Student: The target is a GIN domain-containing protein from Flavobacteriaceae, possibly just one domain of it: MRSLNQEKDPEIYTNGDFKLHLVSERIRVTADNYSNFYLEGETGYLNLYIAAGDSRIEADKMRAGTVEIQHRGTNKLFVNPQEVLKGEIRSTGDVISINRPATVDIETFYTGRLYFQAP

The starting binder is a nanobody: QVQLVESGGGLVQAGGSLRLSCAASGSISRFNFMGWYRQAPGKQRELVATISSAGGTNYADSVKGRFTISRDNAKNTVYLQMNSLKPEDTAVYYCRHWALIRGRPQVYWGQGTQVTVSS

Predicted starting complex, target first:
């Protein structure tokens, strides 16, 4: 488990299994290789870059004002945007949003799709 | 546009307590953070505590266990209860309001209230 300084906006690079609870105005995550990453808590702005690979990112328990994604991976990405979900799905991996925010601006480039678990 | 009005600062002996308040008015988004930063002479402004509109909190290590942040969402007011005050807590304390406007972060600051802790 990695230690994070929550007095600054966390920047997380992961290539392994992690579970983190954070309350911060802004969080940035870069996921590489084969990671099972679990993020919970609350943030204003969640930036998720999922590199090519098979990383599974579960941020469905992270309440985020804006979620911005670049999903280049093949596994699932779970998010919980409160107001804005934006970014790109560039490979086969799906994005599952447990909440449907007022603004959705997602571009898809291959077979991965955006799904909502709530209306 | 958000206006912030701070109150509760003053002079207190070491070991004493103060309660700061900050009322926010104007266009208050439902998803926001409020908090307190402080700046001592010759130092950079530093985080003291934050609280989200959902009640999630984050504290600087230097104040954990001594300071408590809380909020009243009906009044859009954030409070900082400062107990066991030390001379190193002497600073100008600033209220901060963080919110998204059309998906973009906007930050508002109060004018500051002086806290002076005498030995």
């Amino acid at each position: 488990m990695r230690s994070l300084n929550q007095e600054k906006d966390p920047e997380i690079y992961t290539n392994g299994d992690f579970k983190l609870h954070l309350v911060s105005e802004r969080i940035r995550v870069t996921a590489d290789n084969y990671s099972n990453f679990y993020l919970e808590g609350e943030t204003g702005y969640l930036n998720l870059y999922i590199a090519a690979g098979d990383s599974r990112i579960e941020a469905d328990k992270m309440r985020a004002g804006t979620v911005e994604i670049q999903h280049r991976g093949t596994n699932k990405l779970f998010v919980n945007p409160q107001e804005v979900l934006k970014g790109e799905i560039r490979s086969t991996g799906d994005v599952i949003s447990i909440n449907r925010p007022a603004t959705v601006d997602i571009e898809t480039f291959y077979t991965g799709r955006l799904y909502f678990q709530a209306p | 546009q958000v206006q912030l009005v701070e109150s509760g600062g003053g002079l207190v002996q070491a070991g004493g307590s103060l309660r700061l308040s900050c009322a926010a008015s104007g266009s208050i988004s439902r998803f926001n953070f409020m908090g307190w930063y402080r700046q001592a002479p010759g130092k950079q402004r530093e985080l003291v505590a934050t609280i989200s509109s959902a009640g999630g909190t984050n504290y600087a290590d230097s104040v954990k266990g001594r300071f408590t942040i809380s909020r009243d969402n009906a009044k859009n007011t954030v409070y900082l209860q400062m107990n066991s005050l030390k001379p190193e807590d002497t600073a100008v304390y600033y209220c901060r309001h963080w919110a998204l406007i059309r998906g973009r972060p906007q930050v508002y600051w109060g004018q500051g209230t002086q806290v002076t802790v005498s030995s």

With each chain numbered sequentially, how does it sit?

Tutor: The structures and binding verdicts are all computed, with no experiment behind them. In the binder's CDR1 loop, Phe31 lies against the target's Glu42, Thr43, Gly44, Gly65 and Gln82, and Phe33 against Ser24, Glu25, Glu42 and Thr43. Its Arg30 sits near a like charge, the target's Arg63. In CDR2, Ser52 hydrogen-bonds to the target's Glu42. In CDR3, Arg96 forms a salt bridge with the target's Glu25, Trp98 rests on Glu25 and Gly44, and Leu100 on Gly65 and Thr66.

Student: What does F31S/R96K do to the binder?

Tutor: Predicted binding is greatly reduced, and no reliable pose emerges. Serine gives up Phe31's broad surface, while lysine keeps Arg96's charge but may pair less well with the target's Glu25. The starting design stays.

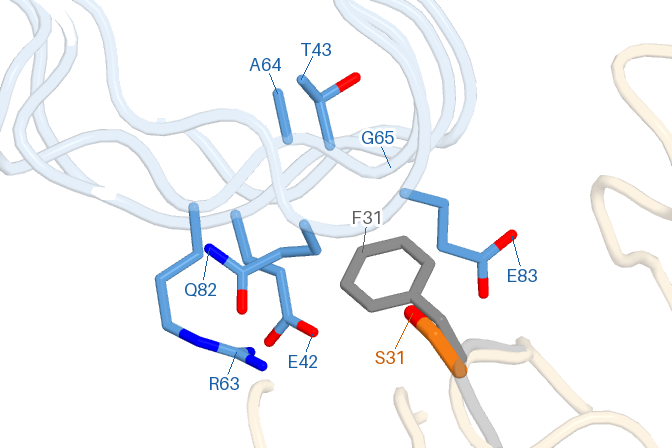
F31S laid onto the earlier pose near target Glu42 and Gly65, with the old side chain gray, the new orange and target residues blue. Dashes in these pictures mark polar contacts in a single prediction; the text goes by what most predictions agree on, which may be fewer bonds.

Student: And R30H/F33L?

Tutor: That is a far poorer predicted binder, with no dependable placement. Histidine should ease the repulsion from the target's Arg63, but leucine may not cover Ser24 and Glu25 as Phe33's flat ring does.

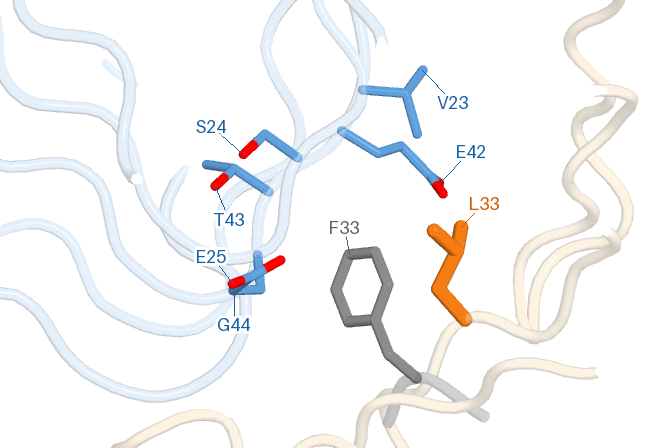
F33L beside target Ser24, Glu25 and Thr43.

Student: What about F31V/A54R?

Tutor: Predicted binding is improved, making this the best design so far. Val31 trades phenylalanine's broad contact for one with the target's Glu83. Ala54 only grazed the target's Glu42 and Arg63, whereas Arg54 lies against both, its charge suiting the first but not the second.

Elsewhere, the binder's Arg30 gains a salt bridge to Glu83, its Trp98 reaches Arg26, and its Gly103 backbone hydrogen-bonds to Thr66, though its Phe33 and Ser52 stop packing against Glu42. The gain may come from this wider resettling, and neither mutation can be credited alone.

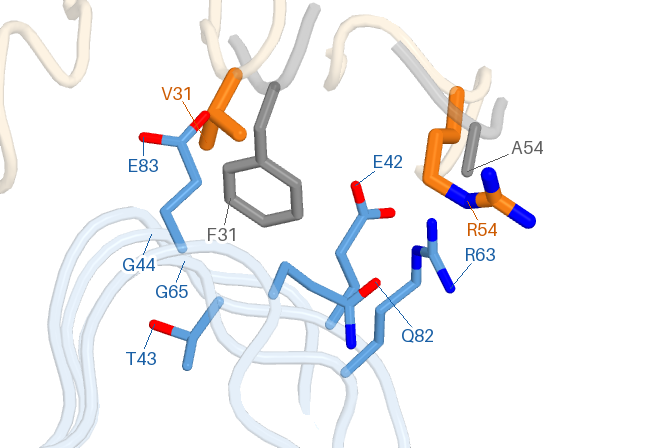
F31V/A54R near target Glu42, Arg63 and Glu83.

Student: Suppose we add I101V/Q106V?

Tutor: The result is superior by the score and becomes the best design so far, carrying F31V/A54R/I101V/Q106V. Neither CDR3 position touches the target consistently, before or after, so contacts don't explain the gain.

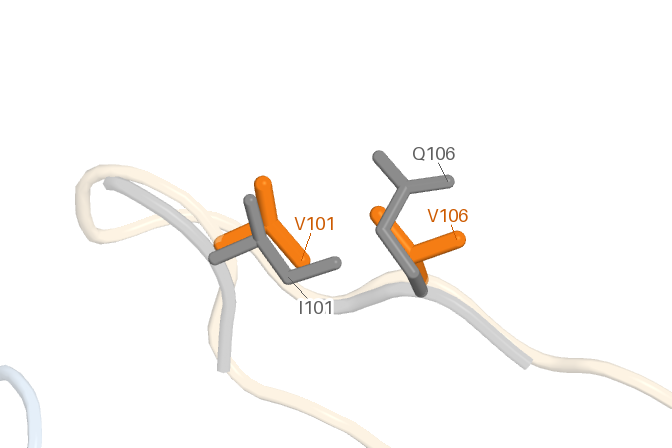
I101V/Q106V, with no target residue close enough to draw.

Student: How does V31M/L100P fare on that design?

Tutor: Predicted binding is sharply reduced, leaving no trustworthy pose. Val31 now nestles against the target's Gly65 and Glu83, where methionine may fit badly. Proline would restrict CDR3's backbone and shorten Leu100's reach toward the target's Gly65 and Thr66.

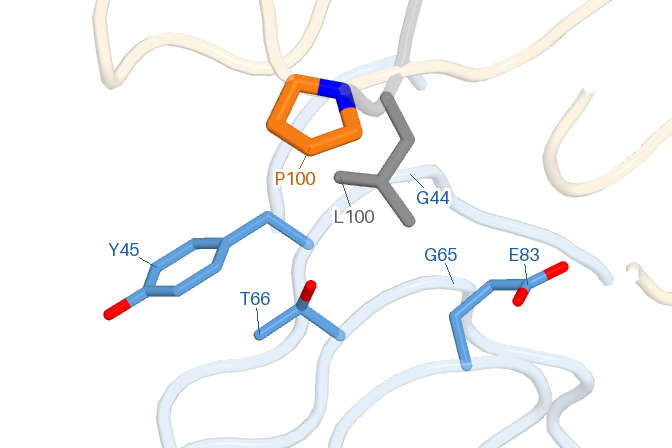
L100P beside target Gly65 and Thr66.

Student: What happens with F33M/G103S?

Tutor: It is far inferior by the score, and its placement is uncertain. Flexible methionine replaces the ring on the target's Ser24, Glu25 and Thr43. Serine might disfavor the backbone shape that lets Gly103 bond to the target's Thr66.

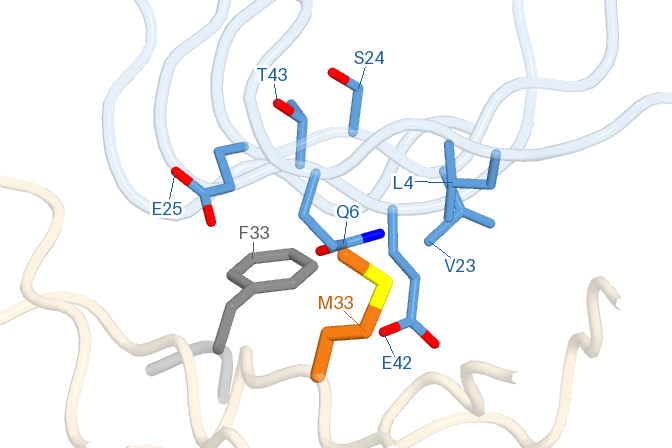
F33M near target Ser24, Glu25 and Thr43.

Student: And R30Q/P105R?

Tutor: This is a much poorer predicted binder, without a settled pose. Arg30 by now only brushes the target's Glu83, though glutamine would remove any charge attraction. Replacing Pro105 takes a rigid ring off the target's Tyr45 and may loosen CDR3.

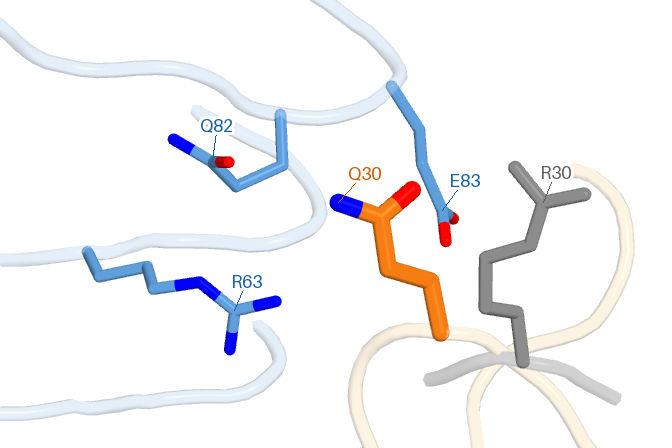
R30Q near target Arg63, Gln82 and Glu83.

Student: What about two leucines, V31L/F33L?

Tutor: Predicted binding is heavily reduced, and no convincing complex forms. Both CDR1 positions remain hydrophobic, which suggests that shape matters against the target's Gly65 and Glu83 for Val31, or its Ser24, Glu25 and Thr43 for Phe33.

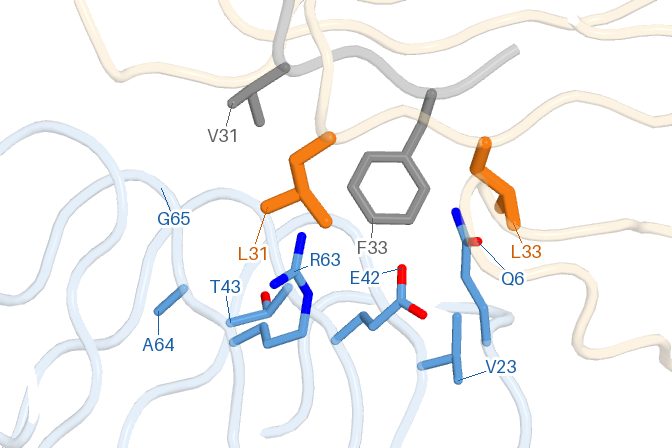
V31L/F33L near target Glu42, Thr43 and Gly65.

Student: Where does R30H/P105L land?

Tutor: It is far inferior by the score, with no reliable pose. Histidine alters only a glancing contact with the target's Glu83. Leucine could in principle cover the target's Tyr45, but lacks proline's backbone restraint.

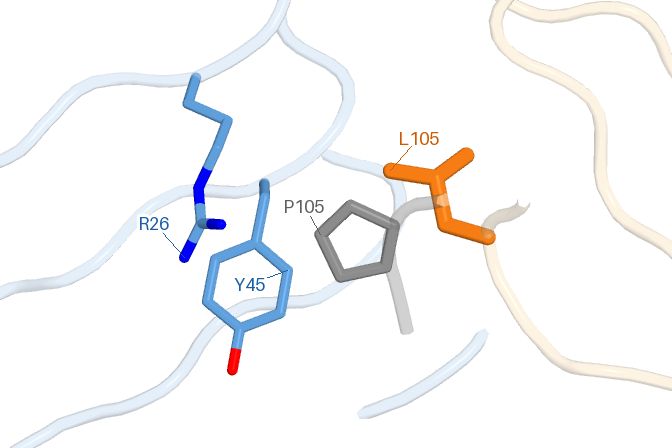
P105L laid onto the earlier pose, near target Arg26 and Tyr45.

Student: What does F33E/L100M give?

Tutor: A much poorer predicted binder that cannot be placed with confidence. Glutamate would bring negative charge beside the target's Glu25, probably repelling it. Methionine also changes the shape presented to the target's Gly65 and Thr66.

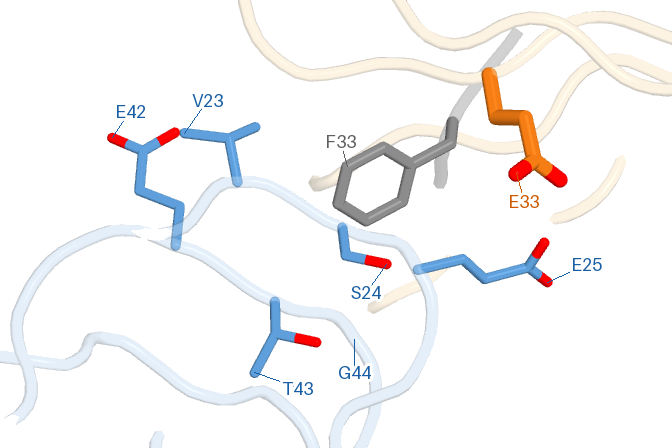
F33E near target Ser24, Glu25 and Glu42.

Student: And the opposite charge, in F33K/S52H?

Tutor: Predicted binding is greatly reduced, with no dependable pose. Lysine complements the target's Glu25 in charge but offers no flat face. Histidine may be too bulky to reproduce Ser52's hydrogen bond to the target's Glu42.

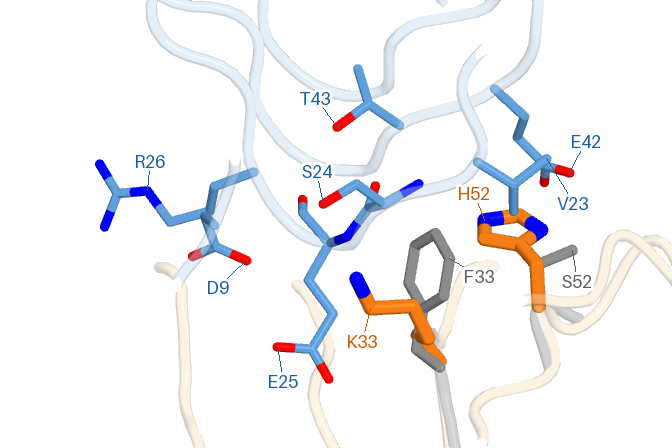
F33K/S52H laid onto the earlier pose, near target Glu25 and Glu42.

Student: How about F33H/L100N?

Tutor: By the score it is far inferior, and the pose is unresolved. Histidine keeps a ring at binder position 33, but a smaller, more polar one. Asparagine removes the hydrophobic surface that Leu100 lays on the target's Gly65 and Thr66.

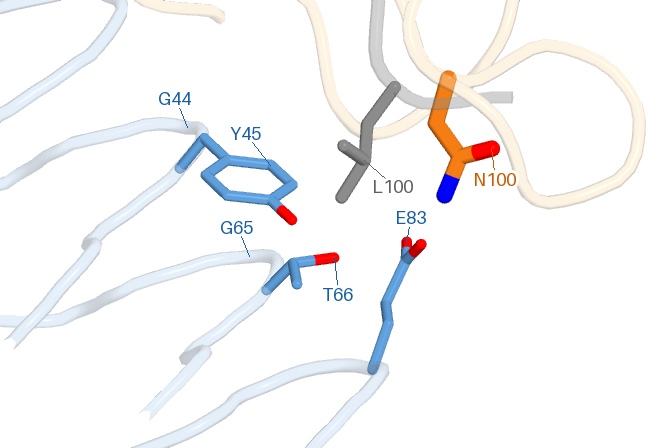
L100N laid onto the earlier pose, near target Gly65 and Thr66.

Student: What follows from G56S/G103I?

Tutor: Predicted binding is much reduced, and the pose shifts. Ser56 settles against the target's Val23, which glycine only skimmed. Ile103 loses the backbone bond to the target's Thr66 and merely grazes Lys86.

The binder's Arg30 and Val31 find new contacts with Glu83 and Gln82, respectively, but its Val31 leaves Glu83, Trp98 leaves Tyr45 and Leu100 leaves Thr66. CDR3's weakened hold plausibly outweighs the gains.

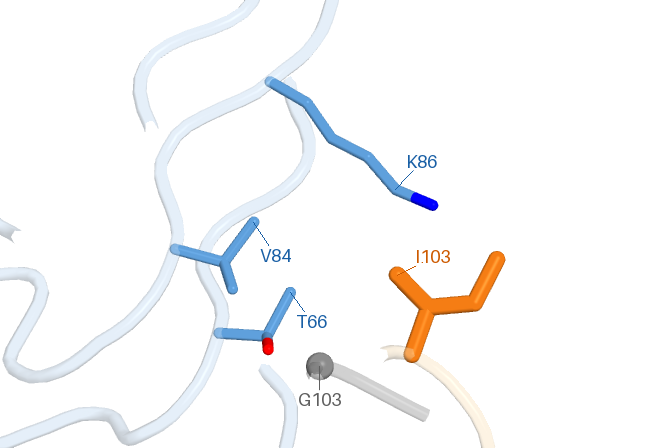
G103I near target Thr66, Val84 and Lys86.

Student: And S52D/P105S?

Tutor: That makes a far poorer predicted binder, lacking a credible pose. Aspartate would face the like charge of the target's Glu42 where serine offered a hydrogen bond. Ser105, meanwhile, gives up proline's ring against the target's Tyr45.

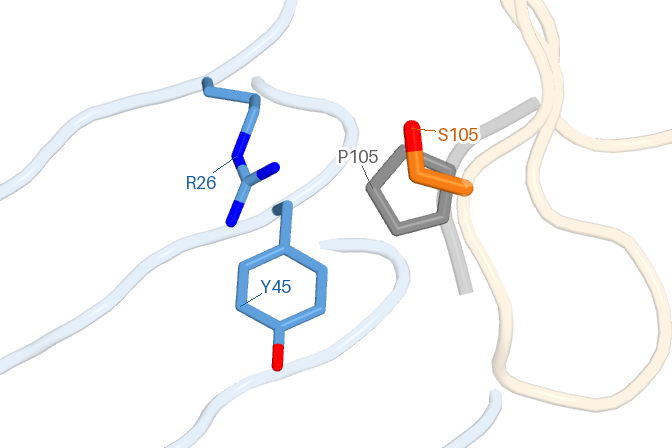
P105S laid onto the earlier pose, near target Arg26 and Tyr45.

Student: What about S52A/R54Y?

Tutor: It is far inferior by the score. Ala52 touches the target's Glu42 but cannot make serine's hydrogen bond. Tyr54 keeps arginine's packing partners, sheds the like-charge pairing with the target's Arg63, and hydrogen-bonds to Gln82 and, through the backbone, Glu42.

The binder's Arg30 and Ser53 gain hydrogen bonds too, yet its Trp98 comes off Tyr45 and its Leu100 off Thr66. Extra polar contacts apparently don't make up for what is lost.

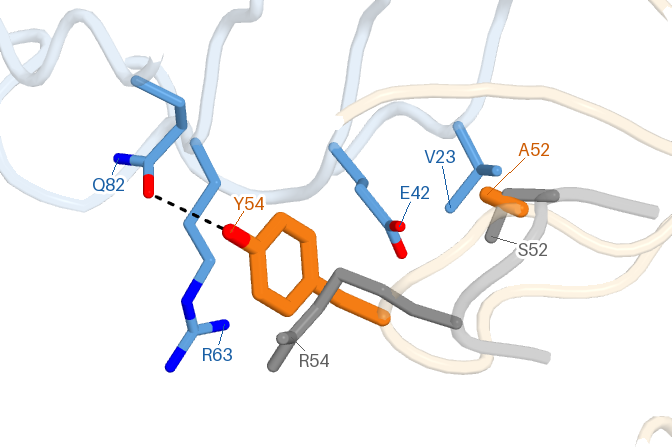
S52A/R54Y near target Glu42, Arg63 and Gln82.

Student: How does V31H/W98M do?

Tutor: Predicted binding is reduced. His31 exchanges valine's contact with the target's Gly65 for Gln82 and adds hydrogen bonds to Glu83. Met98 keeps the target's Glu25 and Gly44 but loses Arg26 and Tyr45, which tryptophan's broad ring also spans. The binder's Leu100 slips off Thr66 as well, so thinner CDR3 packing is a likely cause.

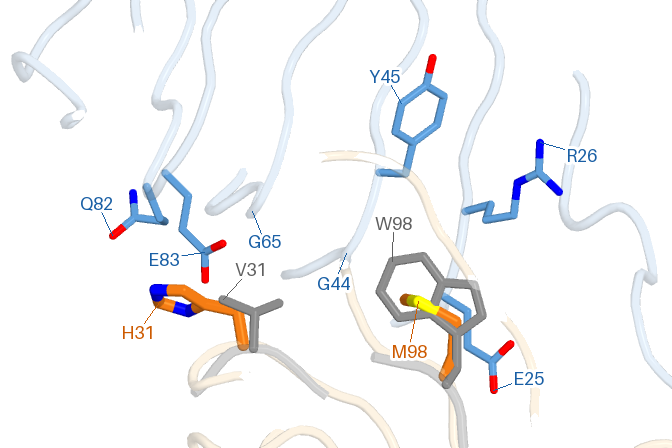
V31H/W98M near target Arg26, Tyr45 and Glu83.

Student: And F33H/L100I?

Tutor: It is a much poorer predicted binder, with no firm placement. Histidine again replaces the nonpolar ring on the target's Ser24, Glu25 and Thr43. Isoleucine matches leucine's size but branches nearer the backbone, perhaps fitting the target's Gly65 and Thr66 less well.

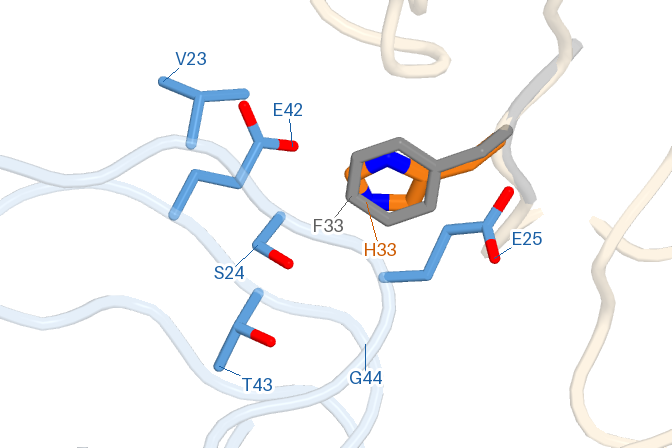
F33H laid onto the earlier pose, near target Ser24, Glu25 and Thr43.

Student: What comes of F33L/W98R?

Tutor: Predicted binding is steeply reduced, and no reliable pose appears. Both aromatic contacts with the target's Glu25 go at once. Arginine might attract that glutamate, but would also approach the target's positive Arg26.

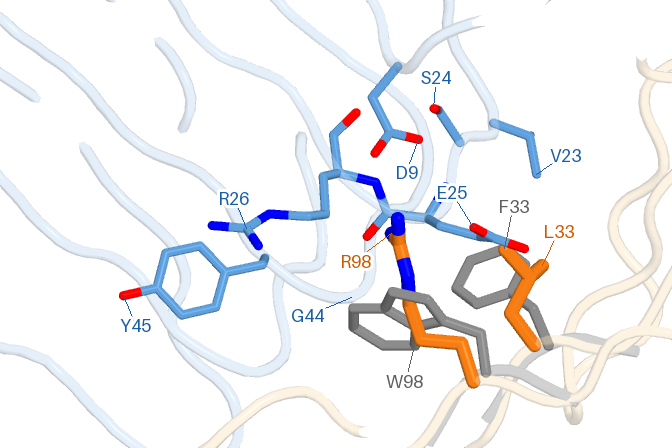
F33L/W98R laid onto the earlier pose, near target Glu25, Arg26 and Tyr45.

Student: And R96S/W98F?

Tutor: The variant is far inferior by the score, its pose undetermined. Serine cannot make Arg96's salt bridge to the target's Glu25, and phenylalanine probably covers less of Arg26 and Tyr45 than tryptophan does.

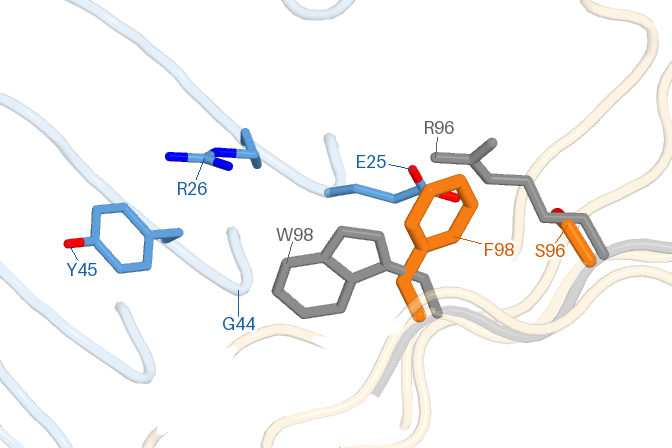
R96S/W98F laid onto the earlier pose, near target Glu25, Arg26 and Tyr45.

Student: Which design is best overall?

Tutor: The one carrying F31V/A54R/I101V/Q106V. It is a far better predicted binder than the start and has a confidently modelled interface, although its framework Glu46 lies near the target's like-charged Glu7.

Its sequence is: QVQLVESGGGLVQAGGSLRLSCAASGSISRVNFMGWYRQAPGKQRELVATISSRGGTNYADSVKGRFTISRDNAKNTVYLQMNSLKPEDTAVYYCRHWALVRGRPVVYWGQGTQVTVSS

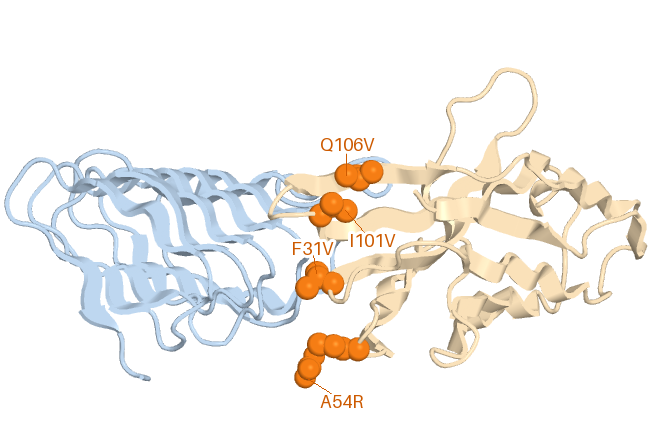
The final complex, with the target pale blue, the binder pale orange and side chains that differ from the start as orange spheres.

Student: So what does this target want from a binder?

Tutor: Mutations came in pairs, so preferences at single positions are inferences. The predictions favor broad aromatic faces around the target's Glu25, supplied by the binder's Phe33 and Trp98, with Arg96 providing a salt bridge. For the target's Glu42, they favor a small hydrogen-bond donor, Ser52, with long, positive Arg54 alongside. Compact Val31 suits the target's Gly65 and Glu83.

They also favor an intact CDR3 hold: the binder's Leu100 and Gly103 backbone on the target's Thr66, and its Trp98 and rigid Pro105 on Tyr45. They argue against shrinking the rings at 33 and 98, putting acidic side chains beside the target's glutamates, enlarging Gly103, or gaining hydrogen bonds elsewhere at the cost of that CDR3 packing.